The target is a 2Fe-2S ferredoxin-type domain-containing protein from Myxococcota.

Target sequence: MPTVTFESADGSIKKTVDAPKGGSLADLCDDHEAPIPFSCRSASCATCHIEVLEGAEALLPPEDEELDVLEAIDAAPPRFRLACCAKMKAGAATVRVRAQNDY

Starting binder sequence: NLSDDEIIDELEMLLRRMEEMAKEFGSPAFYIIYRIFKKMVNRARKKNKKKMKKKVLRIFRRFFKHNLPKLLKKKN

Predicted starting complex, target first:
């Protein structure tokens, strides 16, 4: 069963959810109240900046707008992504990500 | 077609505006965004490449144009 684990920036909160069809990490966060902060949700503020701790290959590659923001904050993929832009491939392995910001 | 110095001047102005709004609204979201934007400006200055400075300016303009009005309407 494909799963995603979302961790808060200080590691105090961990939420593991099933993602059998893949899909948007942002939607999974909303559906399950994962501890990843969002503000703009449009690849402009990087509030949703995450480190991919496990399973980076299970995420679709970043598009140009995400790449621009990641480069600007010195956070190269595949290790770093924006959760508002990241999407899982269907039938993927386990993914673990950790927020780089908190409220 | 802005010069290197003009790009940095605009980035610094926008960053100062972001700082003032973070103080005025006191919202955690504004402080997070300000911190991220400050990091982007600092990195662009350190790299000292026009291409990076233009990229950061494009990101800032996108944010201010499309998202800032929505965030300013939030009164609480």
């Amino acid at each position: 069963m494909p799963t995603v684990t979302f961790e808060s920036a200080d590691g105090s909160i961990k939420k593991t959810v099933d993602a059998p069809k893949g899909g948007s990490l942002a939607d999974l966060c909303d559906d399950h109240e994962a501890p990843i902060p969002f503000s703009c949700r449009s690849a402009s503020c990087a509030t949703c900046h995450i480190e991919v701790l496990e399973g980076a290959e299970a995420l679709l590659p970043p598009e140009d707008e995400e790449l621009d923001v990641l480069e600007a904050i010195d956070a190269a993929p595949p290790r770093f992504r924006l959760a508002c832009c990241a999407k899982m491939k269907a039938g993927a392995a386990t993914v673990r990500v950790r927020a780089q910001n908190d409220y | 077609n802005l010069s290197d110095d003009e790009i940095i001047d605009e980035l610094e102005m926008l960053l100062r505006r972001m700082e003032e709004m973070a103080k005025e609204f006191g919202s955690p979201a504004f402080y997070i965004i300000y911190r991220i934007f400050k990091k982007m400006v600092n990195r662009a200055r350190k790299k000292n490449k026009k291409k990076m400075k233009k990229k950061v300016l494009r990101i800032f303009r996108r944010f201010f144009k499309h998202n800032l009005p929505k965030l300013l309407k939030k009164k609480n």

All the structures and binding effects described here are computed predictions, and none has been measured.

The first design swaps the binder's Ala29 to Glu, and the mutant should bind the target about as well as the starting design, our initial incumbent. Ala29, in helix 2, only grazes the target's Ser39, whereas the longer glutamate lies against it and makes a hydrogen bond. Perhaps that bond merely replaces ones both groups would make with water. The swap is not kept.

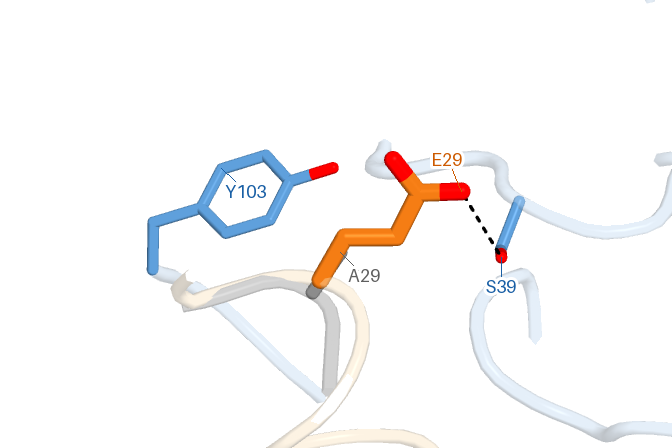
Ala29 to Glu beside the target's Ser39 and Tyr103, with the old side chain gray, the new one orange and target residues blue. Only one of the repeated predictions is pictured each time, with dashes for its possible hydrogen bonds; some don't hold up in repeat predictions, and the text doesn't count them.

Assuming the binder acquires Met40 to Pro and Asn67 to Val, the complex is predicted to be less stable. Met40, in helix 2, rests on the target's Ala72 and Ile73, while Asn67, in helix 3, sits against the target's Cys40 and hydrogen-bonds to Ser42 and Ser44. The variant cannot be placed reliably, so there are no new contacts to read. Proline tends to disrupt a helix and valine has no side-chain hydrogen bonds to offer, so either could be responsible.

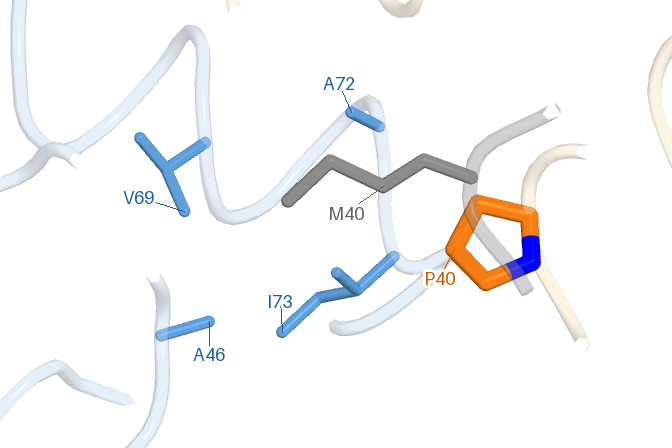
Met40 to Pro, with the target's Ala46, Val69, Ala72 and Ile73.

When Ala29 to Thr is modeled, the complex is essentially unaffected. Threonine brushes the target's Tyr103 as well as Ser39 but settles on neither. This position appears tolerant, and alanine stays.

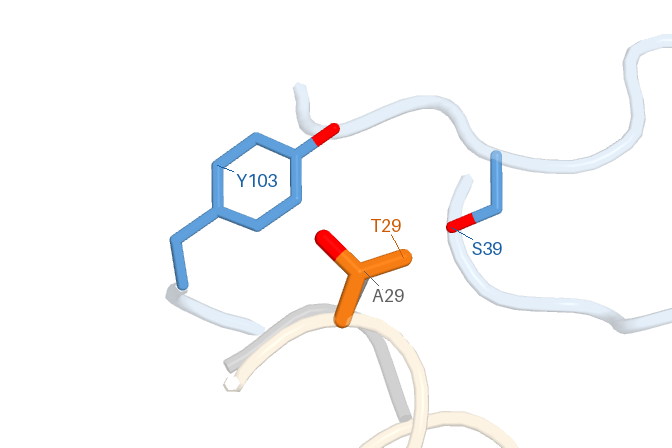
Ala29 to Thr, with the target's Ser39 and Tyr103.

The variant with Phe37 to His and Met52 to Phe is predicted to bind more strongly. In helix 2, His37 keeps the phenylalanine's contact with the target's Cys45 and adds a hydrogen bond to the backbone of Ser44, which suits a ring carrying nitrogen. In helix 3, Phe52 covers the target's Ala72 as well as Glu71, where methionine lay only on Glu71. The binder's Lys39, Arg43 and Arg62 also gain hydrogen bonds to the target backbone at Ile73, Ala72 and Ser42 respectively, although Asn67 loses its bond to Ser42. We cannot divide the credit between the swaps, and both go into the new incumbent.

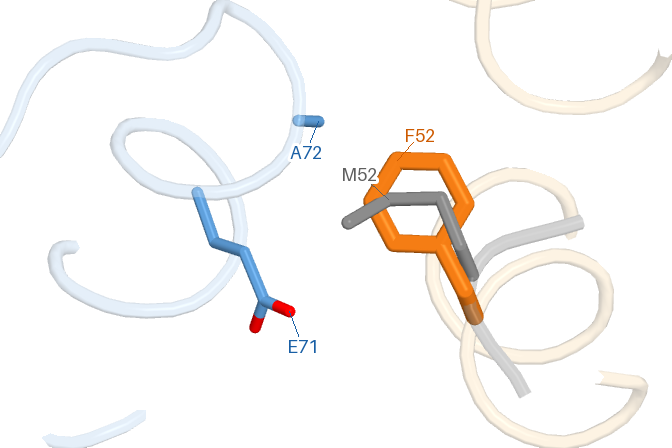
Met52 to Phe, with the target's Glu71 and Ala72.

The mutant carrying Met40 to Gln and Phe63 to Tyr should bind far less avidly than the incumbent. Met40 lies on the target's nonpolar Ala72 and Ile73, and Phe63, in helix 3, on the target's Cys40, Ser44 and Cys45. No trustworthy arrangement of the complex emerges after the swaps. Each puts a polar group where a hydrophobic side chain was packed, and burying such a group without a partner is costly, which could explain the loss at either site.

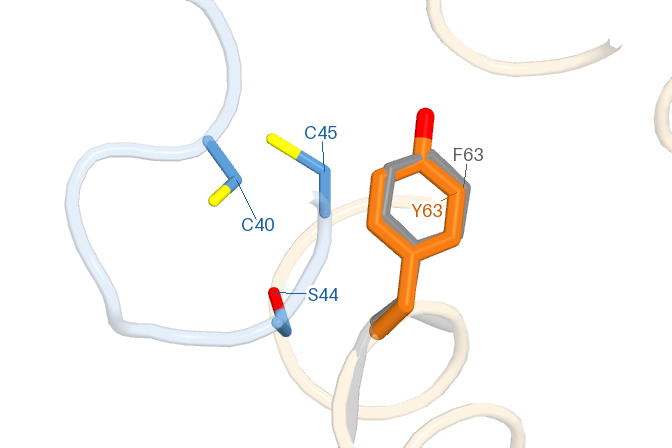
Phe63 to Tyr, with the target's Cys40, Ser44 and Cys45.

With Asn67 to Asp in the binder, the complex is expected to be more stable. The incumbent's asparagine just leans on the target's Cys40, while aspartate keeps that contact and hydrogen-bonds to Ser42 and Ser44. A carboxylate is a strong acceptor, so it plausibly suits this serine-rich loop better than an amide. Nearby, the binder's Leu71 comes onto the target's Ser39, while the binder's Arg62, Phe63 and His66 give up packing on Ser44, Cys40 and Ser42 respectively. This is a lone swap, so the gain belongs to it, and Asp67 is carried forward.

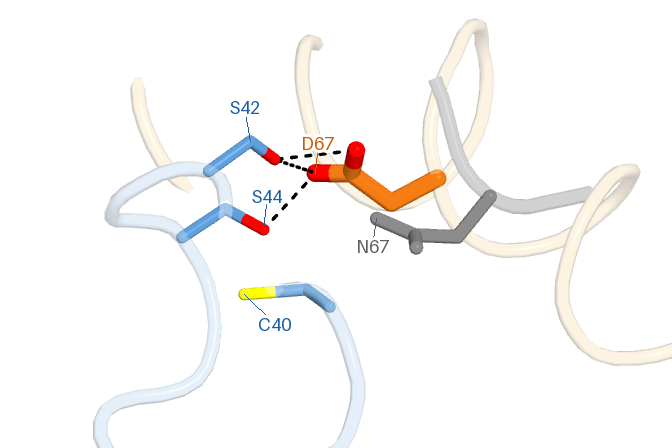
Asn67 to Asp, with the target's Cys40, Ser42 and Ser44.

Modeling Glu20 to Arg together with Ile32 to Arg destabilizes the complex. Position 20, in helix 1, has no lasting contact with the target either way. Ile32, in helix 2, packs against the target's Thr47, Asn101 and Tyr103. Arginine keeps Thr47 and Asn101 and bonds to the backbone of Asp102, but it leaves Tyr103, as does the binder's Pro28. Uncovering that aromatic ring may cost more than the new bond returns, though the charge reversal at position 20 could also matter.

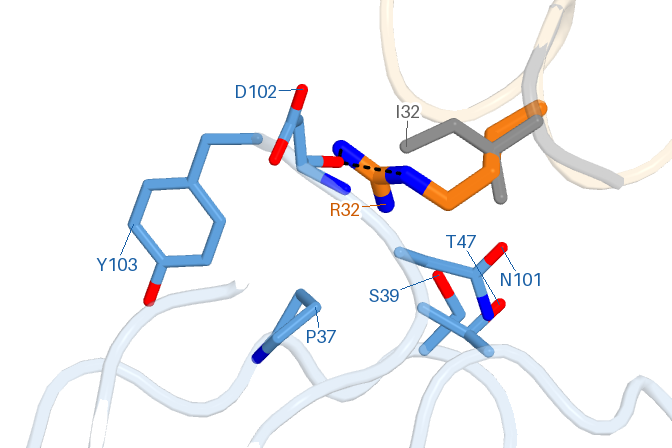
Ile32 to Arg, with the target's Pro37, Ser39, Thr47, Asn101, Asp102 and Tyr103.

The Ile32 to Leu variant probably binds about as strongly as the incumbent. Leucine lets go of the target's Thr47 but stays on Asn101 and Tyr103, which fits the idea that the tyrosine is the more valuable partner. Isoleucine remains for now.

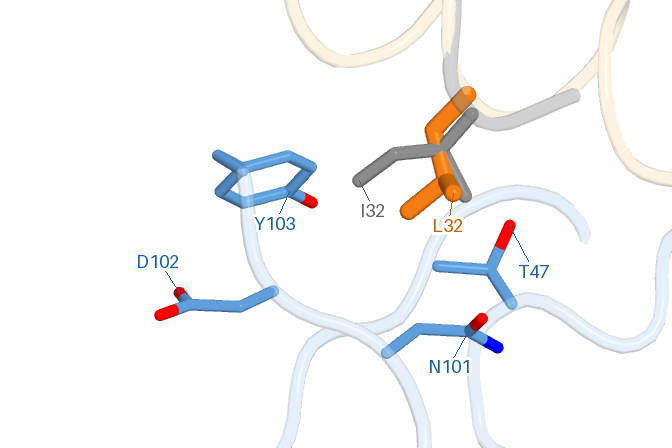
Ile32 to Leu, with the target's Thr47, Asn101, Asp102 and Tyr103.

A mutant with Phe63 to Met and Leu71 to Phe should bind less avidly than the incumbent. Both positions are in helix 3, and both keep their partners on the target, Ser44 and Cys45 for position 63 and Ser39 for position 71. The contacts therefore don't explain the loss. Flexible methionine may fill the space less well than a rigid ring, or phenylalanine may be too bulky at 71.

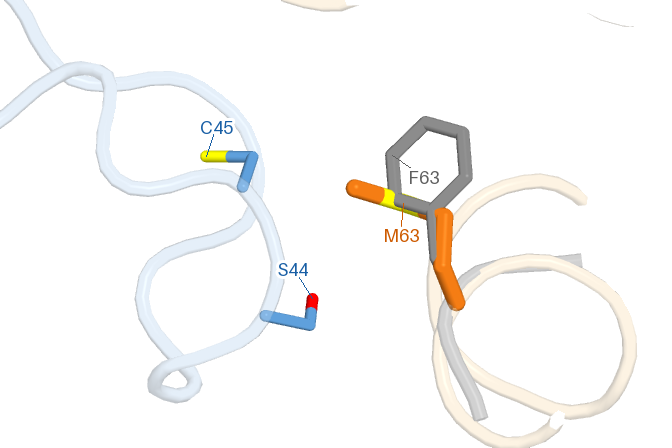
Phe63 to Met, with the target's Ser44 and Cys45.

If the binder takes on Phe52 to Lys and Ile59 to Tyr, the predicted complex is far less stable. These helix 3 residues both face a target helix, with Phe52 on Glu71 and Ala72, and Ile59 on Asp68 and Val69 as well as the loop residue Ser44. The variant finds no convincing way to sit on the target. Lysine might seem a natural partner for Glu71, but it gives up a broad nonpolar face, and tyrosine may simply be too large for the isoleucine's niche.

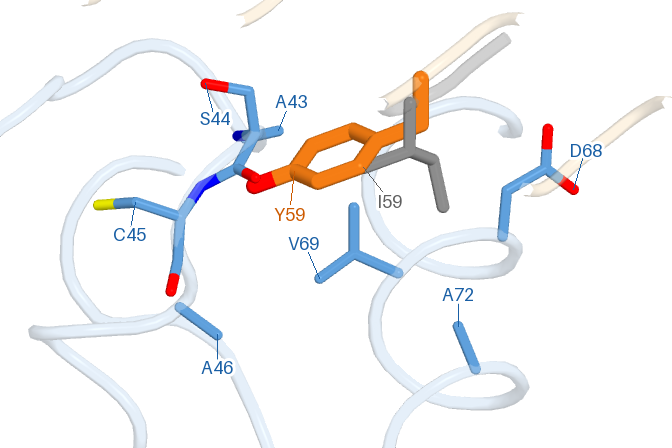
Ile59 to Tyr, with the variant laid onto the earlier design's pose, among the target's Ala43, Ser44, Cys45, Ala46, Asp68, Val69 and Ala72.

When Lys51 to Arg is modeled, the complex is about as stable as before. Neither side chain at this helix 3 position engages the target consistently, and the charge is conserved, so the incumbent stands.

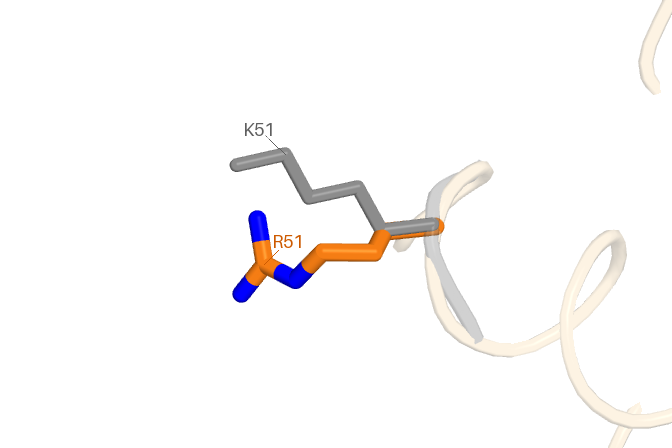
Lys51 to Arg, with no target residue close enough to be drawn.

The variant with Arg43 to Lys and Val56 to Asn is expected to bind far less strongly. Arg43, in helix 2, forms a salt bridge with the target's Asp74 and hydrogen-bonds to the backbone of Glu71 and Ala72. Lysine keeps the bridge and the Glu71 bond but misses Ala72, and the binder's Lys39 loses its bond to the target's Ile73. Position 56, in helix 3, only skims the target's Ala72 before and after. These changes look small for so large a drop, so I suspect that asparagine also disturbs the binder's own packing.

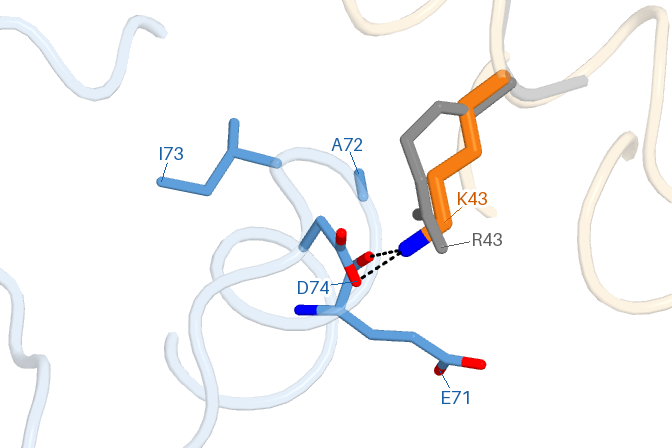
Arg43 to Lys, with the target's Glu71, Ala72, Ile73 and Asp74.

The Arg43 to Asp mutant should bind less avidly than the incumbent. Aspartate hardly reaches the target's Ala72, so the salt bridge to Asp74 and the backbone bonds disappear, along with the bond from the binder's Lys39 to Ile73. A short acid is a poor match for a carboxylate and the carbonyls at the end of a helix. Yet this drastic swap costs less than the preceding pair, which adds to the suspicion about Val56 to Asn.

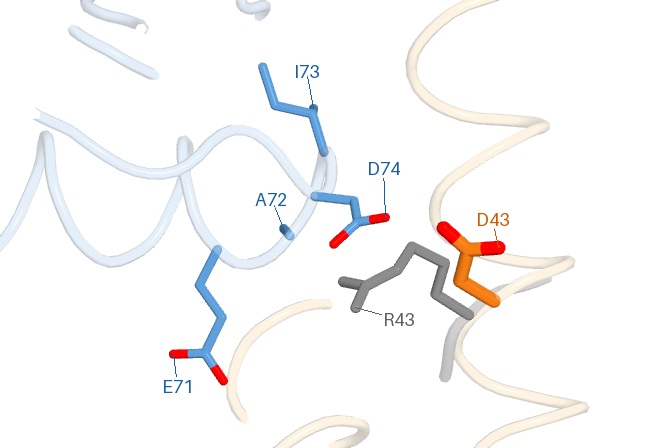
Arg43 to Asp, with the target's Glu71, Ala72, Ile73 and Asp74.

Given Arg35 to Lys and Ile36 to Val, both in helix 2, the complex is predicted to be less stable. Position 35 makes only glancing contact with the target's Asn101 in either form. Ile36 spans the target's Cys45 and Ala46, while valine, a carbon shorter, reaches only Ala46. The smaller side chain may leave a gap, though the swaps are not tested apart.

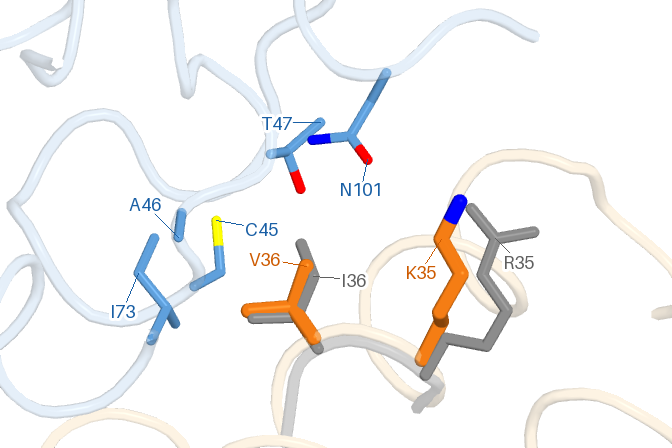
Ile36 to Val and Arg35 to Lys, with the target's Cys45, Ala46, Thr47, Ile73 and Asn101.

Modeled together, Ala29 to Glu and Lys50 to Ser leave the complex much as it was. Glutamate again hydrogen-bonds to the target's Ser39, and it packs on both Ser39 and Tyr103, which alanine only brushes. However, the binder's Ile33 slips off Ser39, possibly offsetting the gain. Position 50, in helix 3, holds no steady contact with the target. Neither swap is kept.

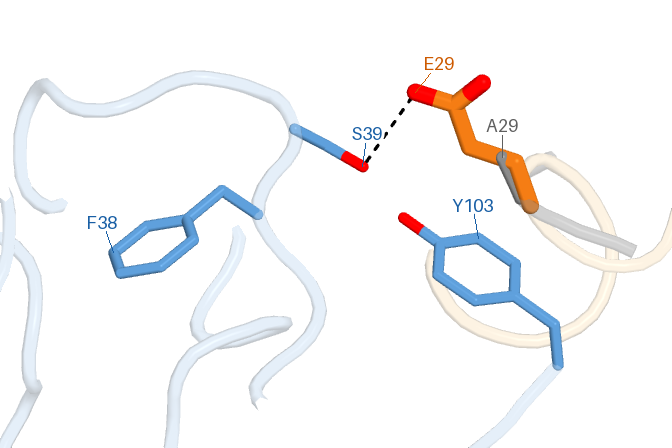
Ala29 to Glu, with the target's Phe38, Ser39 and Tyr103.

The variant with Ile36 to Leu and Lys39 to Arg probably binds about as strongly as the incumbent, which stays. Leucine holds the target's Ala46 and loses Cys45, just as valine does, so losing Cys45 is unlikely to explain the valine design's drop by itself. Side-chain volume may matter more. Arg39, also in helix 2, still lies on the target's Ile73 but no longer bonds to its backbone, suggesting that this bond is dispensable.

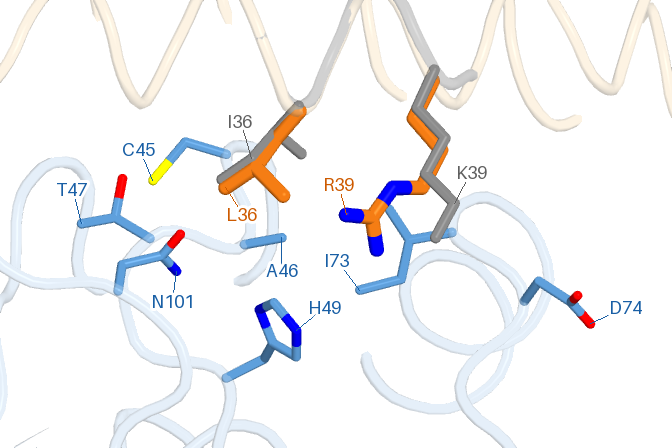
Ile36 to Leu and Lys39 to Arg, with the target's Cys45, Ala46, Thr47, His49, Ile73, Asp74 and Asn101.

The Met21 to Lys mutant should bind more avidly than the incumbent. Position 21 is in helix 1, and neither residue stays in touch with the target. At the interface, the binder's Ile33 picks up packing on the target's Cys45 while His37 loses it, an exchange that hardly accounts for the gain. Lysine might adjust how the helices sit together, or add long-range attraction to an acidic target, but that is conjecture. Lys21 joins the incumbent.

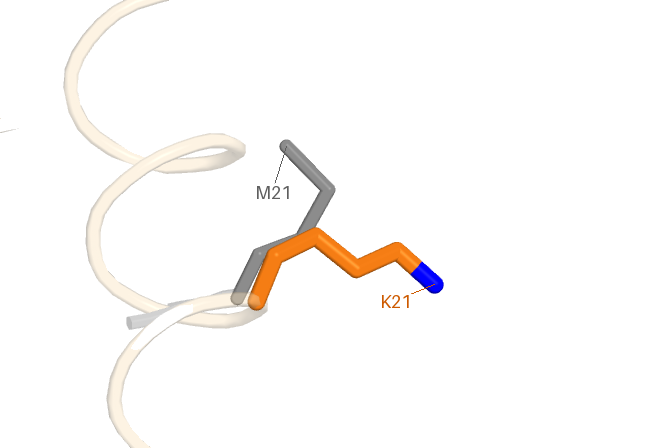
Met21 to Lys, with no target residue close enough to be drawn.

Assuming the binder acquires both Ala29 to Glu and Ile32 to Leu, the computed complex is more stable. Alanine by now packs on the target's Tyr103, and glutamate keeps that contact while adding packing and a hydrogen bond at Ser39. Leucine again releases the target's Thr47 and holds Asn101 and Tyr103. Elsewhere the binder loses Arg35's hydrogen bond to Asn101, Ile36's packing on Cys45 and Arg58's salt bridge to Asp68. Each swap was neutral in earlier backgrounds, so they may cooperate around Tyr103, a helical turn apart, or may depend on Lys21. Both are carried forward.

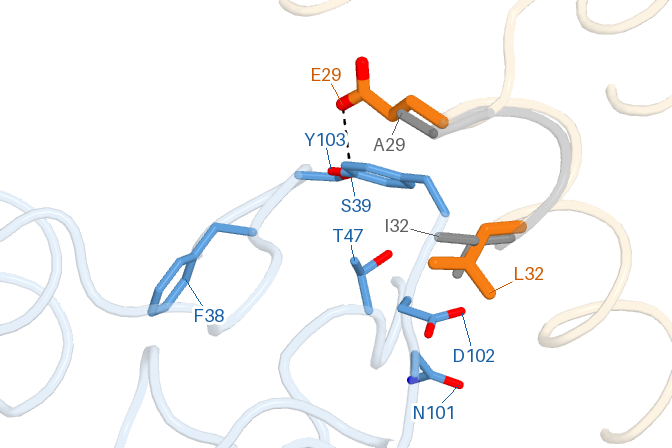
Ile32 to Leu and Ala29 to Glu, with the target's Phe38, Ser39, Thr47, Asn101, Asp102 and Tyr103.

When Lys51 to Arg is modeled on this incumbent, the complex is again practically unaffected. Position 51 still has no regular partner on the target. The binder's Arg58 recovers its salt bridge to the target's Asp68 without evident benefit, so that pairing seems to count for little, and lysine stays.

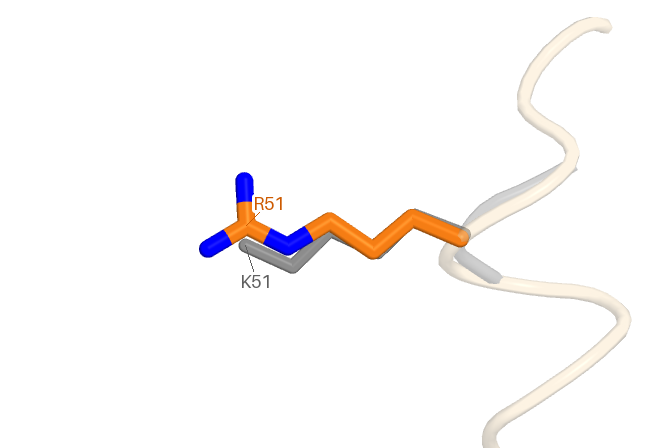
Lys51 to Arg, again with no target residue near enough to show.

The best design overall thus carries Met21 to Lys, Ala29 to Glu, Ile32 to Leu, Phe37 to His, Met52 to Phe and Asn67 to Asp. It is predicted to bind far more strongly than the starting design, with a confidently modeled interface.

Final binder sequence: NLSDDEIIDELEMLLRRMEEKAKEFGSPEFYLIYRIHKKMVNRARKKNKKKFKKKVLRIFRRFFKHDLPKLLKKKN

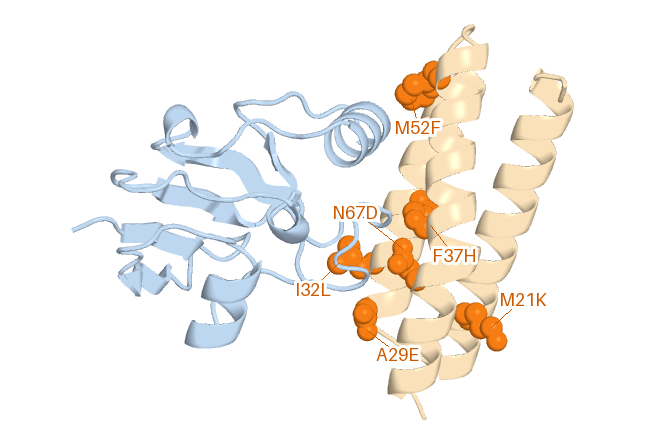
The whole final complex, with the target pale blue, the binder pale orange and the side chains that differ from the start as orange spheres.

For this target, the predictions favor a binder whose helices 2 and 3 present hydrophobic side chains with well-placed polar groups among them. At the target loop from Ser39 to Ala46, they favor Asp67 accepting hydrogen bonds from Ser42 and Ser44, His37 and Arg62 bonding to the backbone, and nonpolar packing from Ile33, Phe63, Leu71 and an isoleucine or leucine at 36. Along the target's Asp68 to Asp74, they favor hydrophobic Met40, Phe52 and Ile59, with Lys55 pairing with Asp68 and Glu71, and Arg43 bridging to Asp74 and bonding to the nearby backbone. The target's Tyr103 is best served by Glu29 and Leu32 together, and Lys21 helps from outside the interface.

The clearest thing to avoid is an acid at binder position 43. The other warnings come from paired swaps and are less certain: proline or glutamine at 40, polar residues at 52 or 56, tyrosine at 59, replacing Phe63, a smaller residue at 36, valine at 67 and arginine at 32. An extra hydrogen bond or salt bridge does not reliably improve predicted binding, and the models favor adding one where the surrounding packing is preserved.